The target is a DUF4286 family protein from an Alphaproteobacteria bacterium, possibly just one domain of it. The binder is a nanobody, and its site spans a helix, neighboring strands and their loops.

Target sequence: MLYIVEIPIDGGDLTARMAQMRTWLDHLRYQPGALRSSSAGGKVVFRVEFMVEAEARAFAQAFGGRVLGAAAA

Starting nanobody: QVQLQESGGGLVQAGGSLRLTCALSERSLGILTLGWFRQPPGKEREFVASLDLFRGRTHYTDSVKGRFTISRDNAENTLYLQMNSLKTEDTAVYYCAAAESVYFSGSREYDYWGQGTQVTVSS

In silico complex, binder last:
């Protein structure tokens, strides 16, 4: 089961936002499978893939994102 | 669209050093992984080194560990490969590559590739 968290990055310091995410994940010992970036309309959006729903939901709350509908396994 | 251009290749004697440079276009936002690959004569392209921009970690193939160093200059939007103690088996076309993803386990896939620069190490 794969849970994708979408986090929009609003033209701010991308390096700082990545460092905050990395530090948060490391502190809680959460390990996502992948992180993907895309840009549309001059904005960067991260999609972070988790194997654990609780971790995805916590990450989304911490960074102002949303969990996209869970994909069936 | 991200564009990559390698430079710094050339002919060097075994034991010598070269520094490869990869210039990324100004539209490199969203790049999360940078890497170097090489294609020796008559062989398939093989992985050399990578830089994970999310975790700030480097990765090297065994045959270059301790001799090659991958690095970047974010201000100049440039990726480097410092190659020391070169051997004849390092002779290859070297490619830089970039991806808009980071895989925390498993294989890495790259989205953008340069045209390559020739490195020739003579004995």
């Amino acid at each position: 089961m794969l849970y994708i968290v979408e986090i929009p990055i609003d033209g701010g310091d991308l390096t700082a936002r990545m460092a905050q995410m990395r530090t948060w994940l490391d502190h809680l010992r959460y390990q996502p499978g992948a992180l993907r970036s895309s840009s549309a309309g001059g904005k960067v959006v991260f999609r972070v893939e988790f194997m654990v729903e609780a971790e995805a939901r916590a990450f989304a709350q911490a960074f102002g994102g949303r969990v996209l509908g869970a994909a069936a396994a | 669209q991200v564009q990559l251009q390698e430079s710094g290749g050339g002919l060097v004697q075994a034991g010598g050093s070269l520094r490869l440079t990869c210039a990324l276009s100004e539209r490199s936002l969203g790049i999360l992984t940078l890497g170097w690959f090489r294609q020796p004569p008559g062989k398939e392209r093989e992985f050399v080194a990578s830089l994970d921009l999310f975790r700030g970690r480097t990765h090297y193939t065994d045959s270059v560990k301790g001799r090659f160093t991958i690095s970047r200059d974010n201000a100049e939007n440039t990726l480097y490969l410092q190659m020391n103690s070169l051997k004849t088996e390092d002779t290859a076309v070297y490619y830089c590559a970039a991806a808009e993803s980071v895989y925390f386990s498993g294989s890495r896939e790259y989205d953008y590739w340069g045209q390559g620069t020739q490195v020739t190490v003579s004995s």

Numbering runs sequentially along each chain. The target's helix presents M18, M21, R22 and L25, and a strand runs from G33 to S37. Mutated positions always belong to the nanobody. All structures and binding effects here are predictions, not experimental results.

## Design 1

The mutations are G to E at position 56 (CDR2), and E to N at 100 and S to A at 101 (CDR3). G56 has no steady contact, E100 hydrogen-bonds through its backbone to target S37, and S101 rests against target R36.

The predicted effect is positive, and this becomes the running best. N100 and A101 keep the old contacts, while E56 adds a salt bridge to target R22. That charge pair is the likeliest reason, though it is not tested alone.

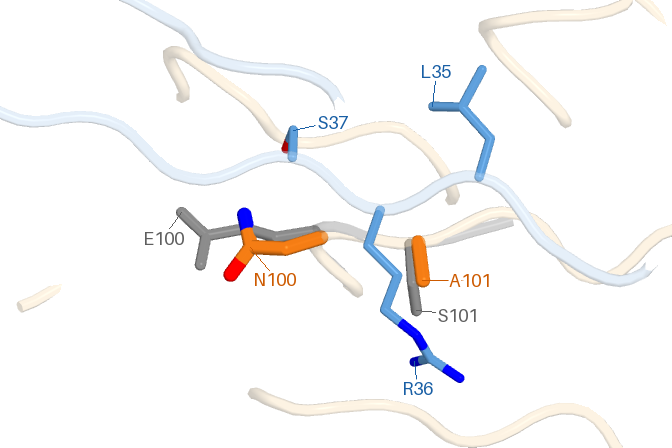
E to N at 100 and S to A at 101 near target L35, R36 and S37, with old side chains gray, new ones orange and target residues blue. Dashes in these pictures mark polar contacts in a single prediction; only those that persist from model to model count as bonds in the text.

## Design 2

This design changes R to P at position 55, V to A at 102 and Y to L at 103. R55 grazes target R22, V102 pairs its backbone with target L35, and Y103 lies against target A34 and R36, hydrogen-bonding to the latter.

Predicted binding is much weaker, with no reliable pose. Proline may distort CDR2, or the smaller side chains may leave CDR3 poorly supported.

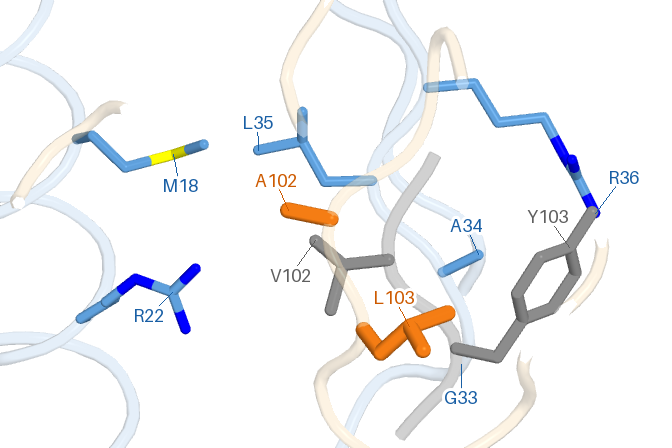
V to A at 102 and Y to L at 103, with target A34, L35 and R36.

## Design 3

Next come L to H at position 29 (CDR1), A to I at 101 and Y to D at 103. L29 contacts target G42 and V44, while A101 and Y103 both lean on target R36.

The combination is predicted to be deleterious. I101 still meets R36, but H29 only brushes V44, and D103 makes faint contact with target G33 and A34. Aspartate forms no salt bridge with R36, perhaps lacking tyrosine's reach.

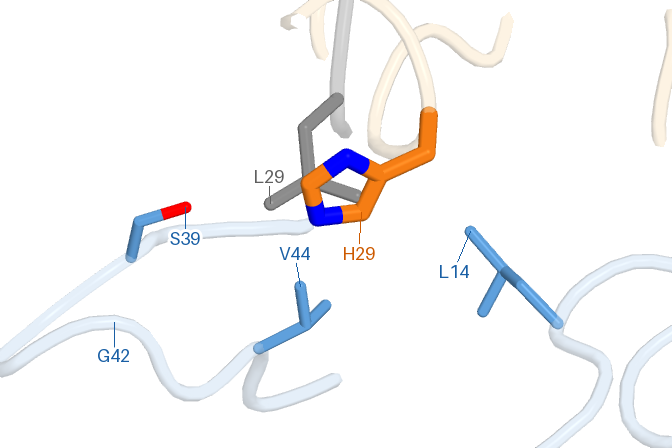
L to H at 29, with target G42 and V44.

## Design 4

The mutations are R to N at position 55, E to G at 56 and V to L at 102. R55 skims target R22, E56 forms a salt bridge with it, and V102 bonds to the backbone of target L35.

The design is predicted to bind much more weakly. N55 and L102 make similar contacts, but the salt bridge disappears and the nanobody's A101 loses target R36. The missing charge pair probably matters, and leucine may also fit the strand less well.

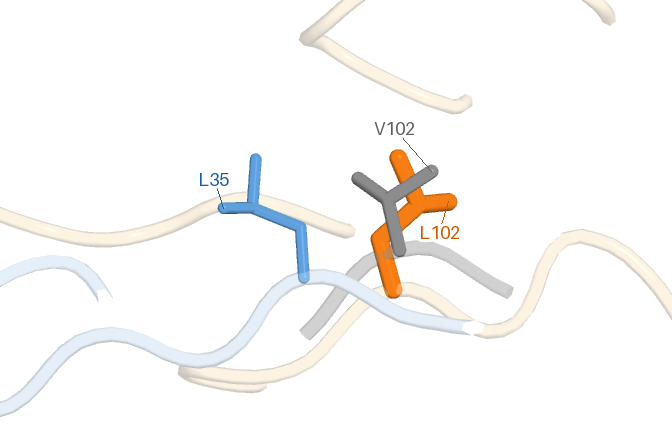
V to L at 102, beside target L35.

## Design 5

Here we have L to Y at position 29, Y to N at 103 and S to T at 105. L29 sits against target G42 and V44, Y103 against target A34 and R36, and S105 lightly against target Q31 and G33.

The predicted effect is negative. Y29 contacts target L14 and V44, and T105 grazes G33. N103 loses R36, just as aspartate does, suggesting that a short polar side chain cannot replace the ring.

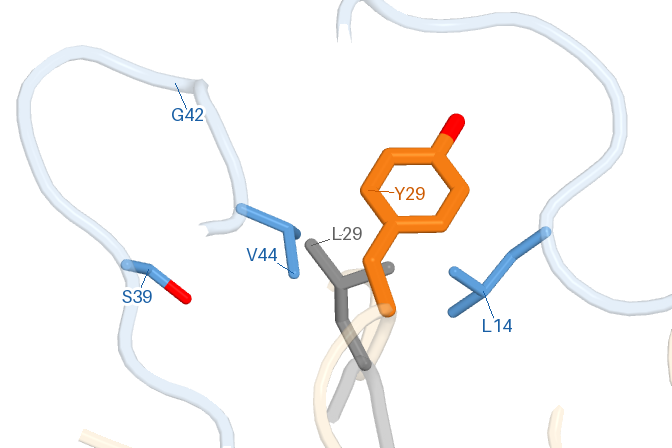
L to Y at 29, with target L14, G42 and V44.

## Design 6

This one changes L to Q at position 29, N to Y at 100 and A to L at 101. The old residues contact target G42 and V44, S37, and R36, respectively.

Predicted binding is far weaker, and the nanobody docks differently. Y100 now meets target M18, L35 and F46, L101 meets L35, and Q29 skims target L14 and T15. The new hydrophobic contacts apparently do not make up for the lost strand pairing at S37.

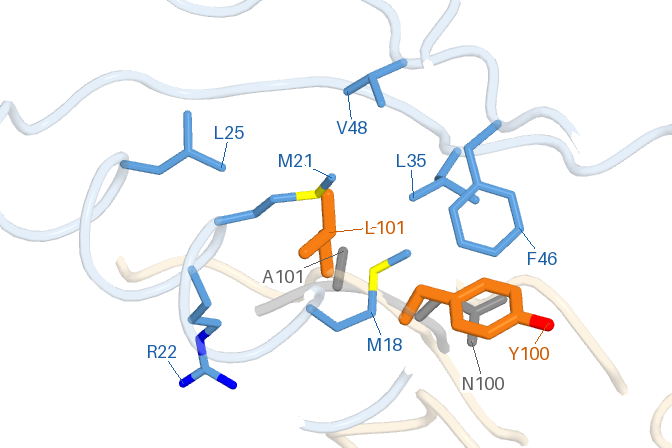
N to Y at 100 and A to L at 101 near target M18, L35 and F46, with the old binder laid onto the new pose.

## Design 7

The mutations are L to F at position 32, F to L at 104 and S to T at 105. L32 touches target L35. F104 covers target Q31 through L35 and bonds to the G33 backbone, while S105 grazes Q31 and G33.

These are predicted to be strongly deleterious. L104 keeps the backbone bond but packs only against P32, and T105 has no steady contact. F32 reaches target M18, L35, R36, S37 and F46, yet the nanobody's N100 loses a bond to S37. Both crowding at 32 and lost coverage at 104 are plausible causes.

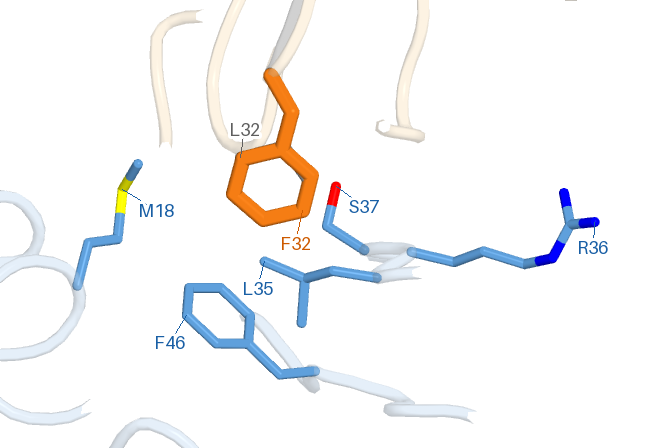
L to F at 32, among target M18, L35, S37 and F46.

## Design 8

All the mutations fall in CDR1: L to I at position 29, G to E at 30 and L to F at 32. L29 contacts target G42 and V44, the G30 backbone bonds to target S37, and L32 contacts target L35.

The predicted effect is strongly negative. I29 shifts to target L14, and E30 adds a hydrogen bond to target S39. F32 again gains contacts while the nanobody's N100 loses a bond to S37, hinting that the ring disturbs the neighboring CDR3.

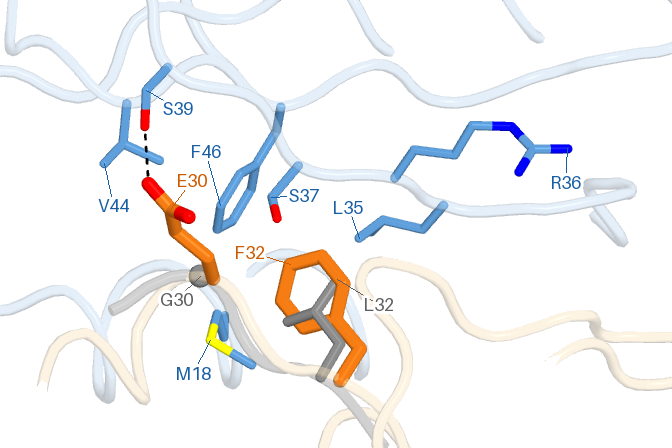
L to F at 32 and G to E at 30, with target L35, S37, S39 and F46.

## Design 9

This design carries G to E at position 30, F to I at 54 and N to D at 100. G30 and N100 both bond to target S37. F54 nestles among target M18, M21, R22, L25 and L35, and its backbone bonds to R22.

It is predicted to bind far more weakly, and no dependable pose emerges. Isoleucine may underfill the hydrophobic patch, though losing the flexible glycine could also contribute.

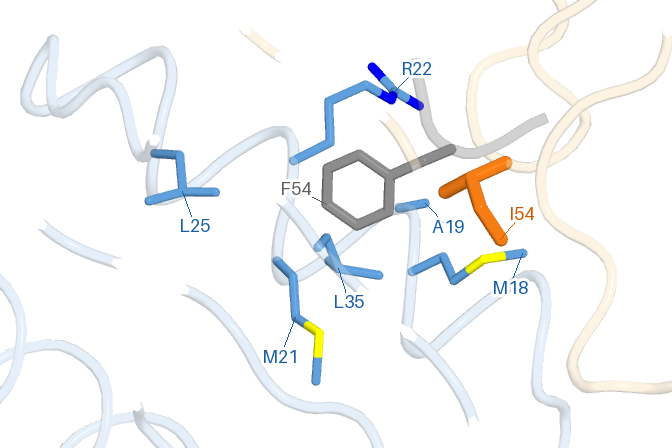
F to I at 54 near target M18, M21, R22 and L25, with the variant laid onto the earlier pose.

## Design 10

The mutations are R to N at position 55, E to D at 56 and F to Y at 104. R55 brushes target R22, E56 pairs with its charge, and F104 spans target Q31 through L35.

Predicted binding drops sharply. N55 still brushes R22, but D56, one carbon shorter than glutamate, loses the salt bridge. Y104 keeps the G33 backbone bond but loses Q31 and L35. Either loss could explain the result.

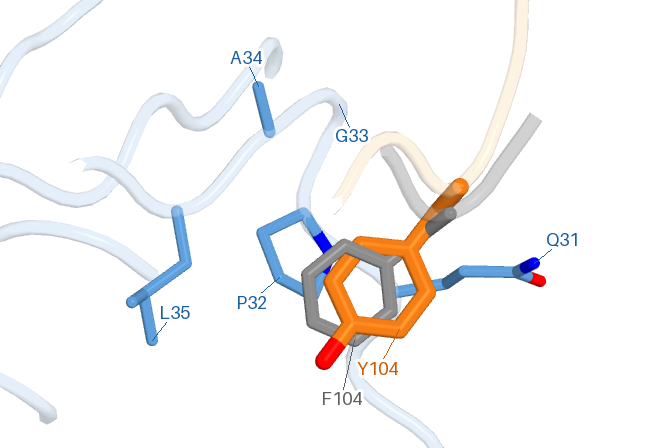
F to Y at 104, alongside target Q31 through L35.

## Design 11

Now we have L to Y at position 29, N to D at 100 and S to I at 105. L29 contacts target G42 and V44, N100 bonds to target S37, and S105 skims target Q31 and G33.

The set is predicted to be roughly neutral, so Design 1 remains the running best. Y29 only grazes V44, D100 preserves both bonds, and I105 packs against Q31 and G33, adding a backbone bond to G33. Unless effects cancel, Y29 and D100 are tolerated, which points to their companion mutations in Designs 5 and 9.

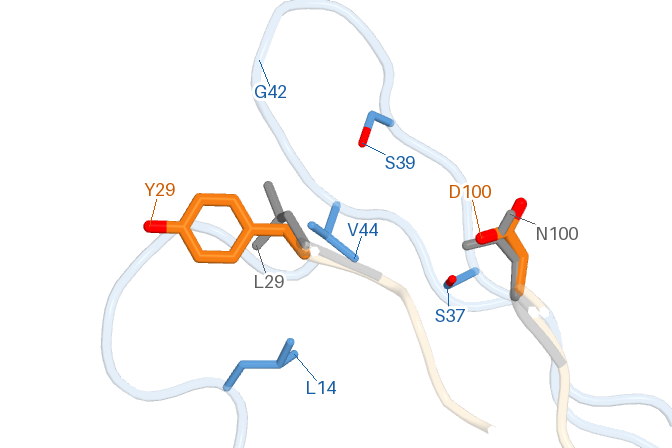
N to D at 100 and L to Y at 29, with target S37, G42 and V44.

## Design 12

The mutations are L to I at position 29, F to L at 54 and V to W at 102. L29 touches target G42 and V44, F54 lies against the target helix, and V102 pairs with target L35.

The predicted effect is strongly negative, with no trustworthy pose. Leucine may be a poor substitute for the flat ring at 54, and tryptophan may be too bulky beside the strand.

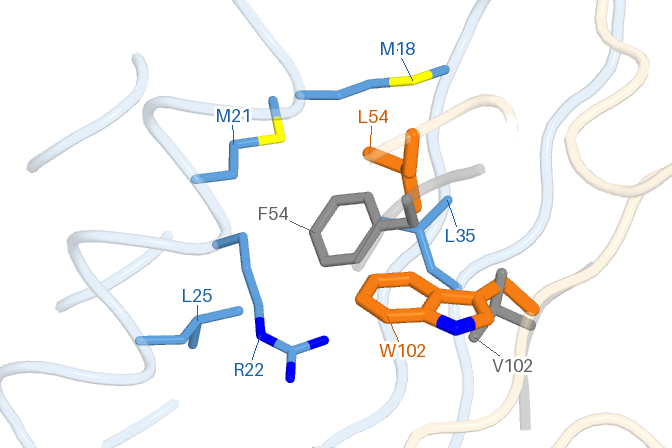
F to L at 54 and V to W at 102, with target M18, R22, L25 and L35.

## Design 13

This design changes T to Q at position 33, V to I at 102 and S to A at 107. Only V102 has a steady contact, its backbone bond to target L35.

It is predicted to bind more tightly and becomes the running best. I102 keeps that bond, while Q33 and A107 make no steady contact. Isoleucine retains valine's strand-favoring branched shape, but the contacts do not explain the gain.

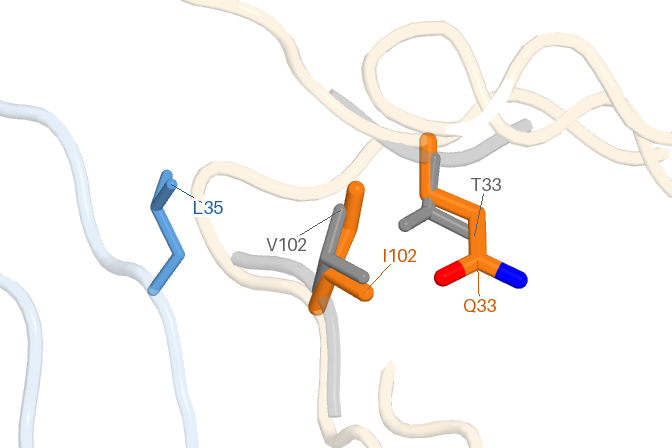
V to I at 102 and T to Q at 33, with target L35.

## Design 14

The mutations are R to N at position 55, N to T at 100 and R to E at 108. R55 grazes target R22, N100 now makes just one backbone bond to target S37, and R108 has no steady partner.

These are predicted to be beneficial and are carried forward. T100 restores the second bond to S37, N55 still grazes R22, and E108 stays out of contact. Threonine suits strands, and removing two arginines may ease repulsion from target R22 and R36. N55 thus looks an unlikely culprit in Designs 4 and 10.

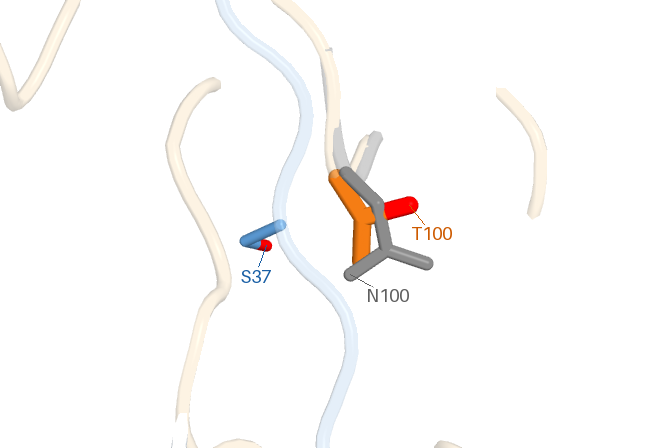
N to T at 100, beside target S37.

## Design 15

Here the mutations are G to Q at position 30, F to V at 54 and I to S at 102. G30 bonds to target S37, F54 covers the helix patch, and I102 both pairs with and packs against target L35.

Predicted binding is much weaker, and the pose is unresolved. Shrinking two hydrophobic side chains probably removes important packing.

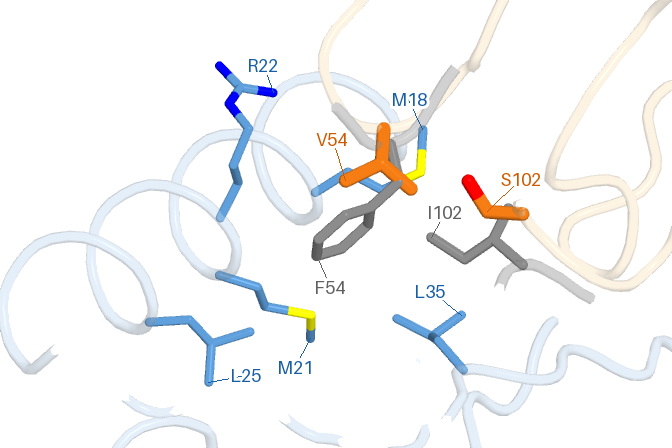
F to V at 54 and I to S at 102 near target M18, L25 and L35, with the variant laid onto the earlier pose.

## Design 16

This design has F to E at position 54, N to Q at 55 and T to H at 100. F54 contacts the target helix and L35, N55 skims target R22, and T100 bonds twice to target S37.

The mutations are predicted to be strongly deleterious. E54 and the nanobody's D52 form salt bridges with R22, but position 54 loses M21, L25 and L35, and the nanobody's R57 comes close to R22's like charge. Q55 has no steady contact, and H100 keeps only one bond. Charge pairing seems unable to replace hydrophobic burial here.

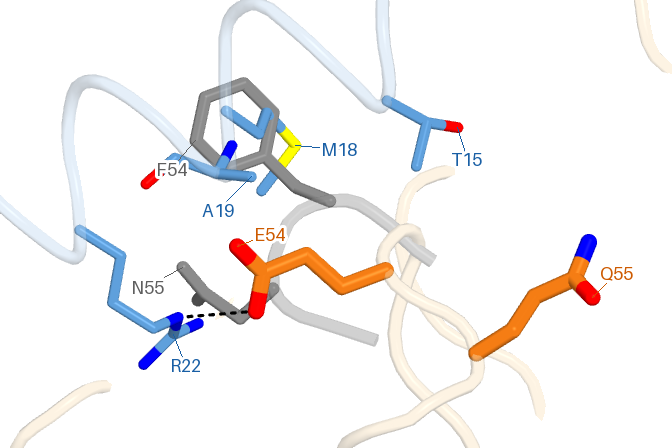
F to E at 54 and N to Q at 55 near target M18, A19 and R22, with the old binder laid onto the new pose.

## What the target wants

The overall best is Design 14, which accumulates the mutations of Designs 1, 13 and 14. It is predicted to bind far more tightly than the start, with a confidently modelled interface.

Final nanobody: QVQLQESGGGLVQAGGSLRLTCALSERSLGILQLGWFRQPPGKEREFVASLDLFNERTHYTDSVKGRFTISRDNAENTLYLQMNSLKTEDTAVYYCAAATAIYFSGAEEYDYWGQGTQVTVSS

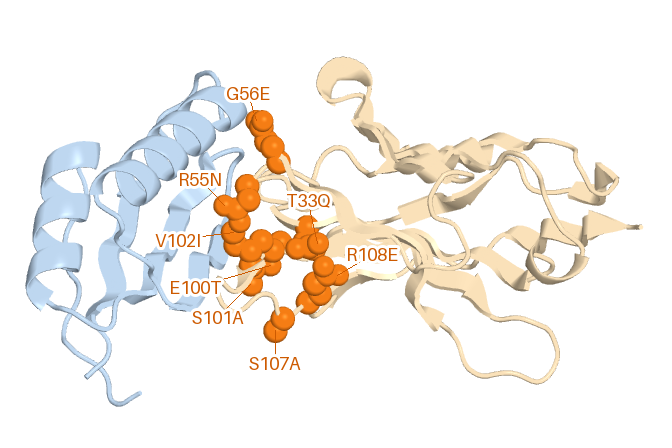
The final complex, with the target pale blue, the nanobody pale orange and side chains that differ from the start as orange spheres.

Since mutations always come in threes, individual preferences are inferences. The predictions favor a CDR3 that pairs with the target strand, with nanobody positions 100, 102 and 104 bonding to target S37, L35 and G33. That suggests a compact polar residue such as threonine at 100, alanine at 101, and isoleucine or valine at 102. Y103 covers target R36, and F104 covers the stretch from target Q31 to A34.

On the helix, the predictions favor phenylalanine at 54 for the hydrophobic patch and glutamate at 56 to reach target R22. In CDR1 they favor keeping G30 and L32, while position 29 looks more forgiving.

They disfavor replacing the rings at 54, 103 and 104, shortening E56, and adding bulk at 32 or 100. Extra contacts are not predicted to help when they come at the cost of the strand pairing.